# Substitutions in an antibody Fv against a DUF1652 domain-containing protein

The target was a DUF1652 domain-containing protein from Pseudomonadaceae.

Target sequence: MLSTLELRHIIESAFLPLECTCKAVAEDCLSITIMNNGKTQLHVANVNPSVLIDSNSINRLIADIKSELSLTETRGAQVINRNH

Starting Fv, with heavy chain (HC) and light chain (LC) each numbered sequentially: VH: EVQLQESGPSLVKPSQTLSLTCSVTGDSIEFIAWSWIRKFPGNKLEYMGYINYQDQTFYHPSLKSRISITRDTSKNQYYLQLNSVTTEDTATYYCARYIFDYWGQGTSVTVSS VL: DIVLTQSPATLSVTPGDSVSLSCRASQSVSSKLHWYQQKSHESPRLLIKYTSERESGIPSRFSGSGSGTDFTLSINSVETEDFGMYFCQQNRIAPFTFGGGTKLEIK

Modelled complex:
Amino acid sequence: MLSTLELRHIIESAFLPLECTCKAVAEDCLSITIMNNGKTQLHVANVNPSVLIDSNSINRLIADIKSELSLTETRGAQVINRNH
Amino acid sequence: EVQLQESGPSLVKPSQTLSLTCSVTGDSIEFIAWSWIRKFPGNKLEYMGYINYQDQTFYHPSLKSRISITRDTSKNQYYLQLNSVTTEDTATYYCARYIFDYWGQGTSVTVSS
Amino acid sequence: DIVLTQSPATLSVTPGDSVSLSCRASQSVSSKLHWYQQKSHESPRLLIKYTSERESGIPSRFSGSGSGTDFTLSINSVETEDFGMYFCQQNRIAPFTFGGGTKLEIK
Repeated sequence: MLSTLELRHIIESAFLPLECTCKAVAEDCLSITIMNNGKTQLHVANVNPSVLIDSNSINRLIADIKSELSLTETRGAQVINRNH
Repeated sequence: EVQLQESGPSLVKPSQTLSLTCSVTGDSIEFIAWSWIRKFPGNKLEYMGYINYQDQTFYHPSLKSRISITRDTSKNQYYLQLNSVTTEDTATYYCARYIFDYWGQGTSVTVSS
Repeated sequence: DIVLTQSPATLSVTPGDSVSLSCRASQSVSSKLHWYQQKSHESPRLLIKYTSERESGIPSRFSGSGSGTDFTLSINSVETEDFGMYFCQQNRIAPFTFGGGTKLEIK
């Protein structure tokens, strides 16, 4: 089972070369901030690490975030909530 | 706990290819990014590159034409190839996990005729 | 490439002294600045990650602070096992880079 630190590192490395910071926040959640040129481009709140149990679930999260990230090119910076 | 160990030749001739293996125990290399770093005589550290869980790689621009990083998740190993070495590639080579929270012991490689 | 400049190059102290080591980046690395200790004939050891997060097992006398381009590693009441090299490293922008190091030595 992946630790919270390991999940943070997987997520951060998936968005290189963009700056991505994944933080553990209160109540066992992760927040993910993706920046471009020093400005927040996407912020993903309330990511539940307990559902990130295997490669498929992690890849799905990353793919969803990459899809949202591409939409910010036309809509501007966004904050999304993954509350389940 | 998590342990990384470098293996490979300690002496390589100029123009040959340096090949190193990092064997990992206590963690699966399937996830995270796994890196190669080298330390030159004089204590200068150079980040060489990584391979991540999606098999995406990054290579230092000064090495990009000569370097290859690959992995074999079934063996829990990842690898460095550095082609066309010169004496300037003499260094201690380390493998390390992403933000370098775990490092191998290092393997000294001398490039000399 | 982001250049990390560490100062001083050498710091000579007596056990029990408190010290601060500086790392300055040529452009912002946000909070993605990490500190390592390396003793003779050993691999580097992570001390502080993400500017101020102490790695598990690292004594509380080590602390990190700073942001953007200016970072500090503080060692409160240096102990004899603390002597060695200290490196900063950034992973905001590839290629990731290391500072030139500060040698902490006994006076």

All structures and binding effects described here were computed, not measured.

## HC I99->P / LC S30->Y / LC A94->V

HC I99 rested against target H9, LC S30 grazed target E19, and LC A94 had no stable contact. The mutant was predicted to bind worse, so the starting Fv remained the working design. It gave no reliable pose, leaving the cause unclear.

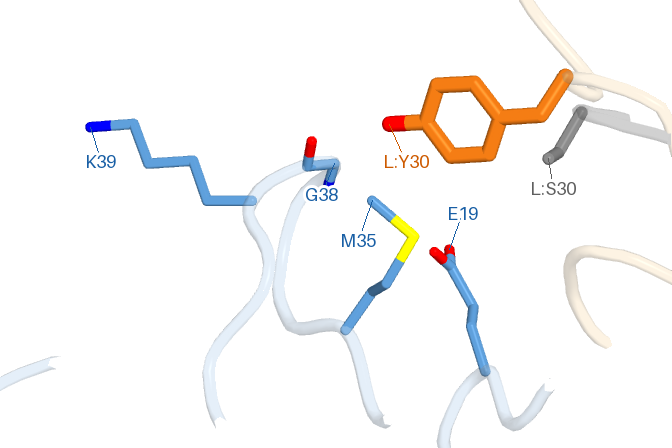
LC S30->Y, with the old side chain in gray, the new one in orange, and target E19, M35, G38 and K39 in blue. In every panel, a dashed line is a polar contact in that particular model; the discussion ignores those that don't recur across predictions.

## HC R97->Y / LC Y50->F / LC F96->Y

HC R97 formed a salt bridge with target E6. LC Y50 lay against target R8 and E12, hydrogen bonding to the latter, and LC F96 touched target L16. Predicted affinity fell, and the new contacts could not be established. Removing the arginine's charge and the tyrosine's hydroxyl may have deprived the target's glutamates of partners.

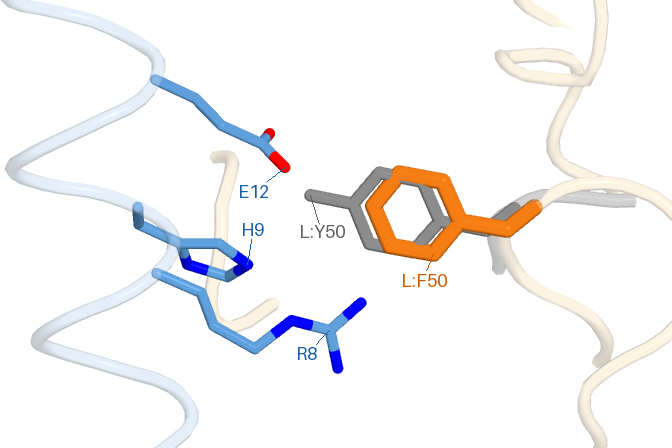
LC Y50->F laid onto the earlier design's pose, with target R8, H9 and E12.

## HC F31->L / HC N52->G / HC Y53->H / HC D55->G

HC F31 contacted target I10 and S55, while HC Y53 touched target I62 and hydrogen bonded to N59. HC N52 only brushed target S13, and HC D55 had no lasting contact. The modelled interaction got stronger, and this mutant became the working design.

HC L31 kept the old contacts and added target I58. HC H53 also kept its predecessor's partners and reached target A14. Neither glycine made a steady contact, but the backbone of HC A33 gained a hydrogen bond to target S13. Smaller side chains may have let these loops settle closer to the target's helices, although no single substitution could be credited.

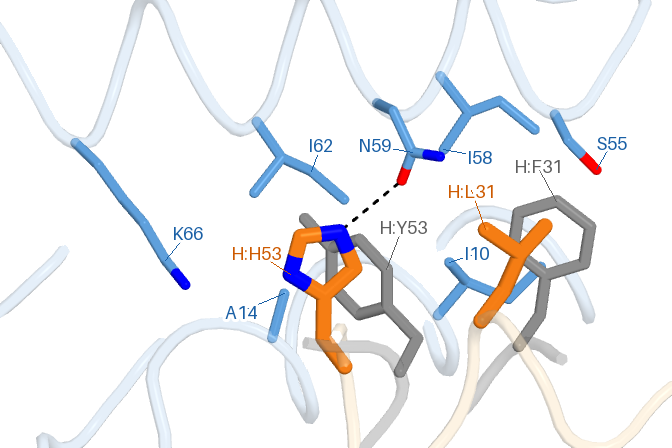
HC Y53->H / HC F31->L, with the old binder laid onto the new pose, near target I10, A14, S55, I58, N59 and I62.

## HC E30->T / HC F100->L / LC S31->D

None of these residues, in CDR-H1, CDR-H3 and CDR-L1 respectively, touched the target consistently. The mutant was inferior by the score and had no dependable pose. Direct contacts did not explain the loss.

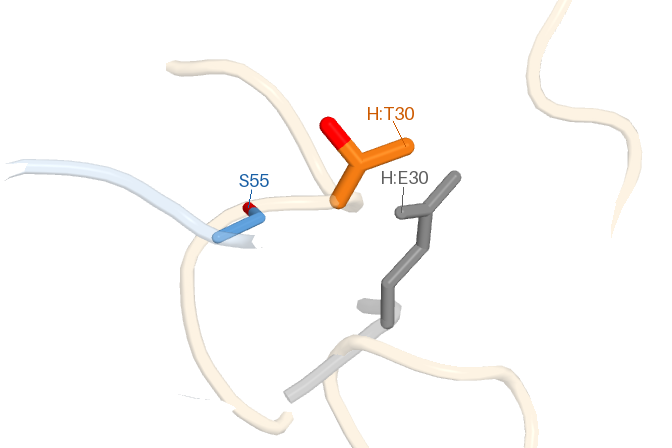
HC E30->T, shown with target S55.

## HC L31->V / HC I32->S / HC I99->M

HC L31 sat against target I10, S55 and I58, HC I32 against target H9 and I10, and HC I99 against target H9. Predicted affinity fell sharply, and the mutant could not be placed with confidence. A shorter valine beside a small, polar serine probably left CDR-H1 with too little nonpolar surface to cover target I10, though the methionine may also have contributed.

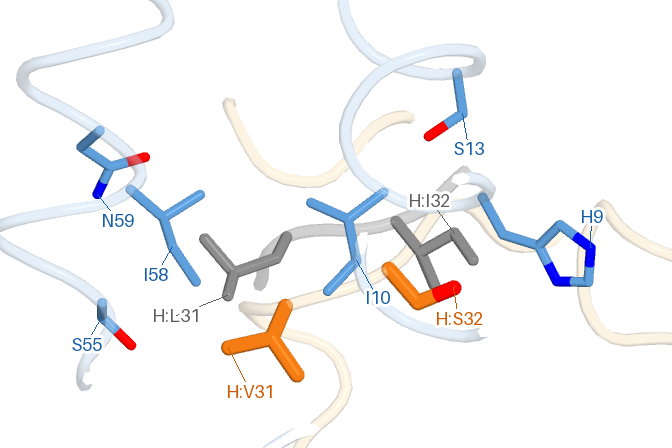
HC L31->V / HC I32->S laid onto the earlier design's pose, near target H9, I10, S55 and I58.

## LC K32->V

In the working design, LC K32 of CDR-L1 hydrogen bonded to the backbone of target C20 and leaned on T21. The predicted effect of this single substitution was strongly negative. No trustworthy pose emerged, but valine is short and has no side-chain donor, so it presumably could not hold this target strand. Nor could it form the salt bridge to target E12 seen in the starting Fv.

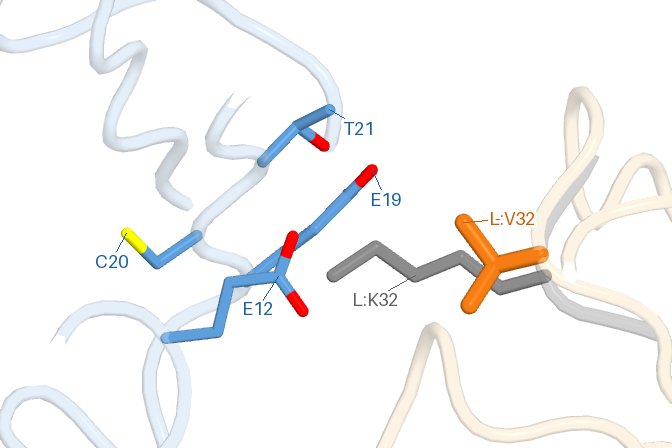
LC K32->V beside target E12, E19, C20 and T21.

## HC I99->P / LC T51->A / LC A94->V

HC I99 contacted target H9, LC T51 had no stable partner, and LC A94 just reached target P17. Predicted affinity rose, and all three substitutions entered the working design.

HC P99 stayed against target H9, and the larger LC V94 made fuller contact with target P17, a reasonable nonpolar pairing. LC Y50 picked up contact with target R8, while HC H53 lost target I62. Proline may also have steadied CDR-H3. The same proline and valine had appeared in the first mutant, which suggested that LC S30->Y was the liability there, but the background and LC T51->A differed too.

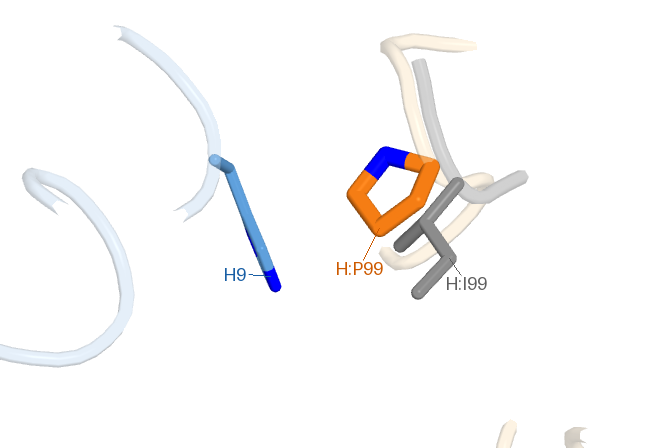
HC I99->P next to target H9.

## HC Y50->L / HC Y98->F / LC E53->Q / LC R92->A

HC Y50 touched target L16, and HC Y98 spanned target H9, E12, S13 and L16, with a hydrogen bond to E12. LC E53 and LC R92 formed salt bridges with target R8 and E19, respectively. The modelled interaction got much weaker, with no reliable pose. Removing both charges along with the hydroxyl of HC Y98 was a plausible cause, though the effects could not be separated.

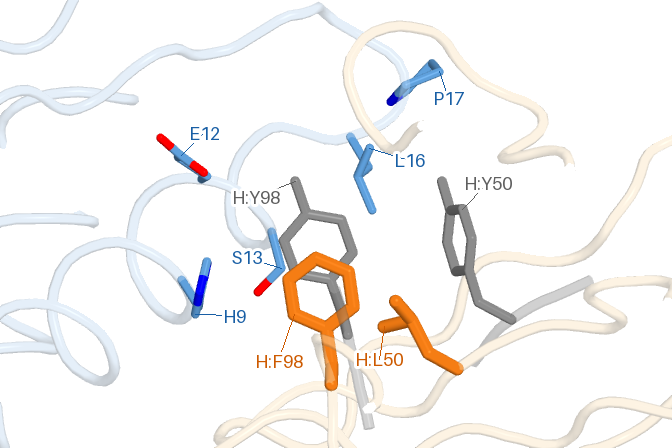
HC Y98->F / HC Y50->L with target H9, E12, S13, L16 and P17.

## HC Y50->S

The ring of HC Y50, in CDR-H2, lay against target L16. With serine there, the Fv was predicted to bind worse.

Serine made no steady contact. HC Y98 also lost target L16, LC K32 lost its salt bridge to target E12, and LC Y50 left target R8. Hydrogen bonds appeared from HC H53 to target N59 and from LC Y50 to target H9, and HC F58 met target P17, but these evidently did not compensate. A bulky side chain seemed necessary here to enclose the target's leucine.

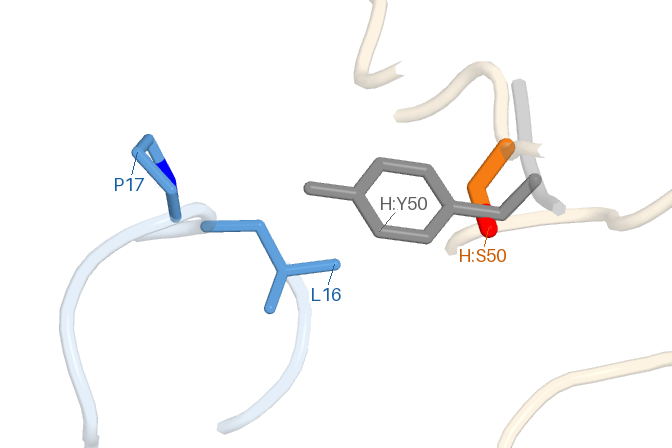
HC Y50->S near target L16 and P17.

## HC L31->Y / LC Y50->E / LC F96->T

HC L31 contacted target I10 and S55, and LC F96 contacted target L16. LC Y50 covered target R8, H9 and E12 and hydrogen bonded to E12. This mutant was far inferior by the score, and its placement was uncertain. The new glutamate may have repelled target E12, while threonine offered target L16 less cover and tyrosine may have crowded target I10.

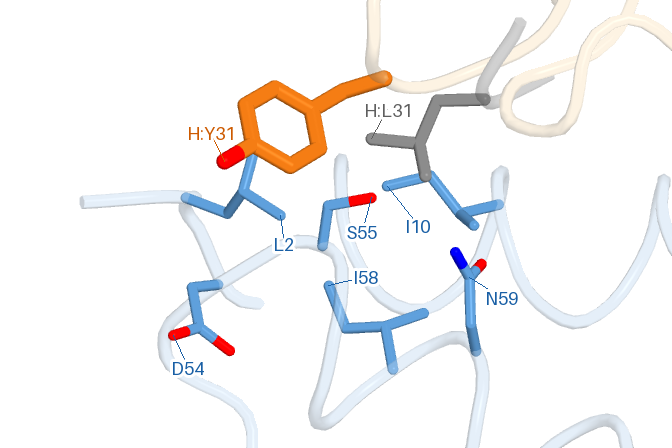
HC L31->Y among target L2, I10, D54, S55, I58 and N59.

## HC I32->L / HC Y98->L / LC Y50->G

HC I32 touched target H9 and I10. HC Y98 and LC Y50 both lay on the helix bearing target H9, and each hydrogen bonded to target E12. A large fall in predicted affinity followed. No pose was dependable, but losing both rings and their hydroxyls probably mattered, since neither leucine nor glycine could replace those side-chain hydrogen bonds.

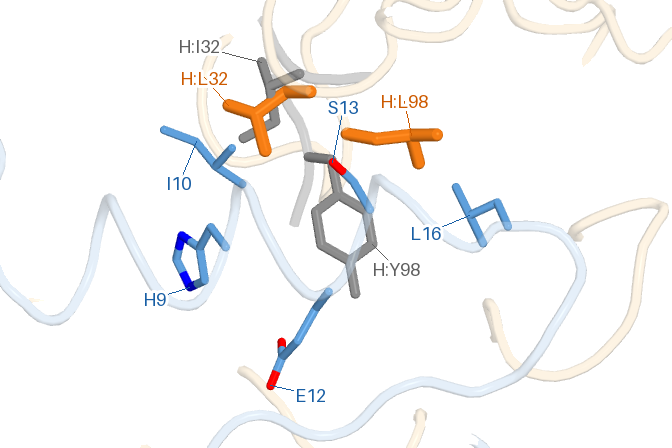
HC Y98->L / HC I32->L with target H9, I10, E12, S13 and L16.

## LC Y50->P / LC R92->Q / LC F96->I

LC Y50 engaged target R8, H9 and E12, LC R92 paired with target E19, and LC F96 rested on target L16. The mutant was predicted to bind much worse, and its contacts were unresolved. It gave up aromatic surface and a complementary charge, and proline may additionally have distorted CDR-L2.

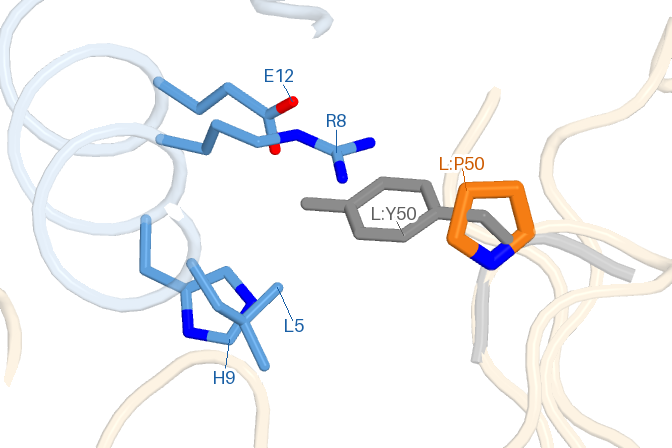
LC Y50->P laid onto the earlier design's pose, with target L5, R8, H9 and E12.

## LC F96->L

LC F96, in CDR-L3, pressed against target L16. Exchanging it for leucine made the modelled interaction much weaker.

LC L96 had no stable target contact. The salt bridge from LC K32 to target E12 disappeared, as did the contact of LC Y50 with target R8. Meanwhile HC L31 gained target I58 and HC H53 gained target N59 and I62, suggesting a shift toward the heavy chain. Hydrophobicity alone appeared insufficient without the reach of the phenyl ring.

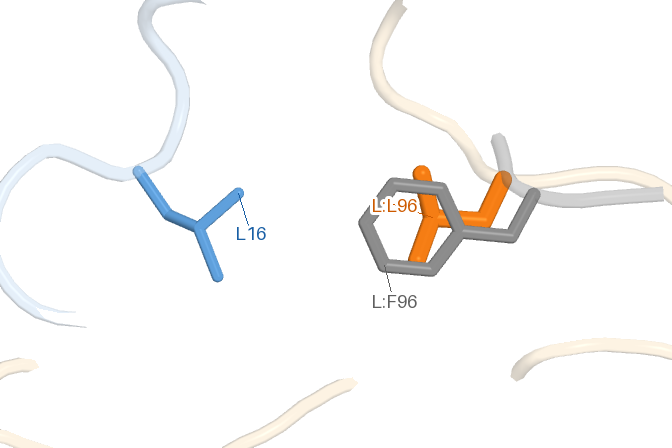
LC F96->L beside target L16.

## HC Y50->E / LC K32->R / LC Y50->M

HC Y50 contacted target L16. LC K32 formed a salt bridge with target E12 and held target C20 and T21, while LC Y50 met target R8, H9 and E12. The predicted effect was strongly negative, and no credible pose resulted. A charge beside the target's leucine and a lost hydrogen bond to target E12 were likely costs. Whether arginine alone could replace the lysine remained unknown.

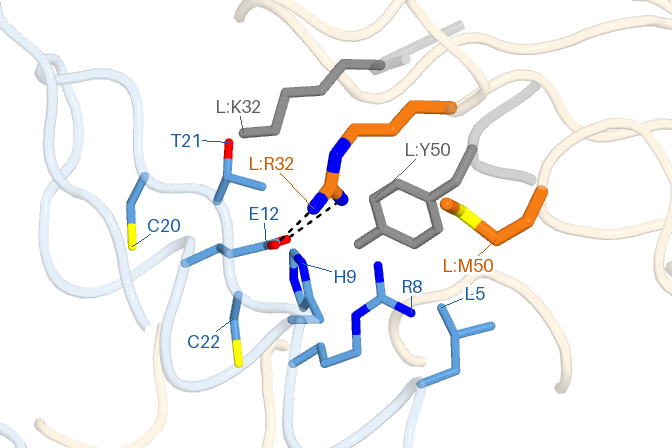
LC K32->R / LC Y50->M near target R8, H9, E12, C20 and T21.

## HC F100->L

HC F100, in CDR-H3, had no consistent contact with the target. The mutant was superior by the score and became the working design.

Leucine made no steady contact either. However, HC D27 gained a hydrogen bond to target S3, and both HC D27 and HC I32 met target L5, which LC K49 released. The benefit was probably indirect, through repacking within the Fv. This substitution had earlier been discarded with HC E30->T / LC S31->D, so those companions, or the older background, may have masked its value.

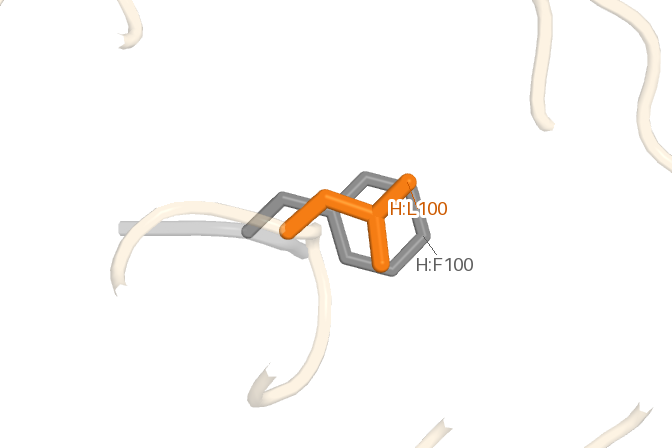
HC F100->L, with no target residue close enough to be drawn.

## HC P99->L / HC D101->E / LC Y50->N / LC R92->H

HC P99 rested on target H9, which HC D101 only grazed. LC Y50 covered target R8, H9 and E12, and LC R92 formed a salt bridge with target E19. Predicted affinity fell steeply.

HC L99 and HC E101 scarcely reached target H9, LC N50 had no stable contact, and LC H92 made only a hydrogen bond to target E19. HC D27 and HC I32 lost their recent gains, although HC L31 gained target I10 and HC H53 gained target N59 and I62. Poorer cover around target H9 and the missing salt bridge probably outweighed those additions.

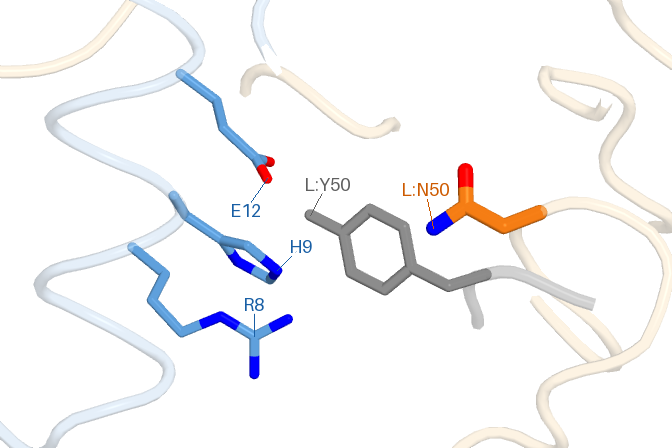
LC Y50->N with target R8, H9 and E12.

## The final design and what the predictions favored

The best design carried HC F31->L / HC N52->G / HC Y53->H / HC D55->G / HC I99->P / HC F100->L / LC T51->A / LC A94->V. It was predicted to bind far better than the starting Fv, with a confidently modelled interface.

Final sequences: VH: EVQLQESGPSLVKPSQTLSLTCSVTGDSIELIAWSWIRKFPGNKLEYMGYIGHQGQTFYHPSLKSRISITRDTSKNQYYLQLNSVTTEDTATYYCARYPLDYWGQGTSVTVSS VL: DIVLTQSPATLSVTPGDSVSLSCRASQSVSSKLHWYQQKSHESPRLLIKYASERESGIPSRFSGSGSGTDFTLSINSVETEDFGMYFCQQNRIVPFTFGGGTKLEIK

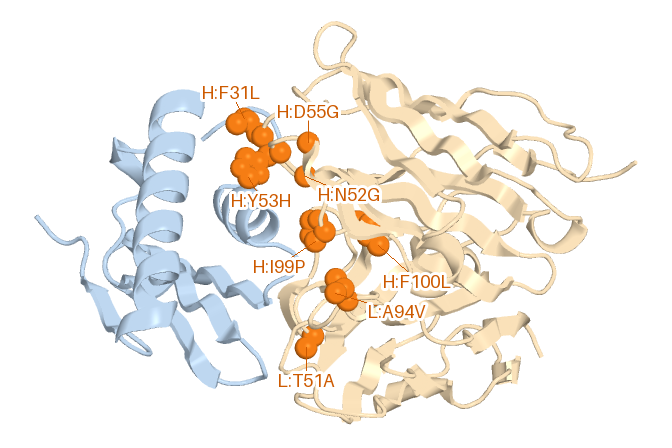
The whole final complex, with the target in pale blue, the binder in pale orange, and side chains that differ from the start as orange spheres.

The predictions favored aromatic rings at HC 50 and LC 96 around target L16, and lysine at LC 32 reaching target E12 and the C20 backbone. Single substitutions supported each of these. They also favored tyrosines at HC 98 and LC 50, covering target H9 and hydrogen bonding to E12, with LC E53 and LC R92 complementing the charges of target R8 and E19. That evidence came only from combined substitutions.

Around this core, the preferred design had nonpolar HC L31 and I32 near target L5 and I10, HC P99 on target H9, LC V94 on target P17, and smaller residues in CDR-H2. Leucine at HC 100 helped without steadily touching the target. The predictions argued against shrinking the core aromatics, removing the partners of target E12, or neutralizing the LC salt bridges.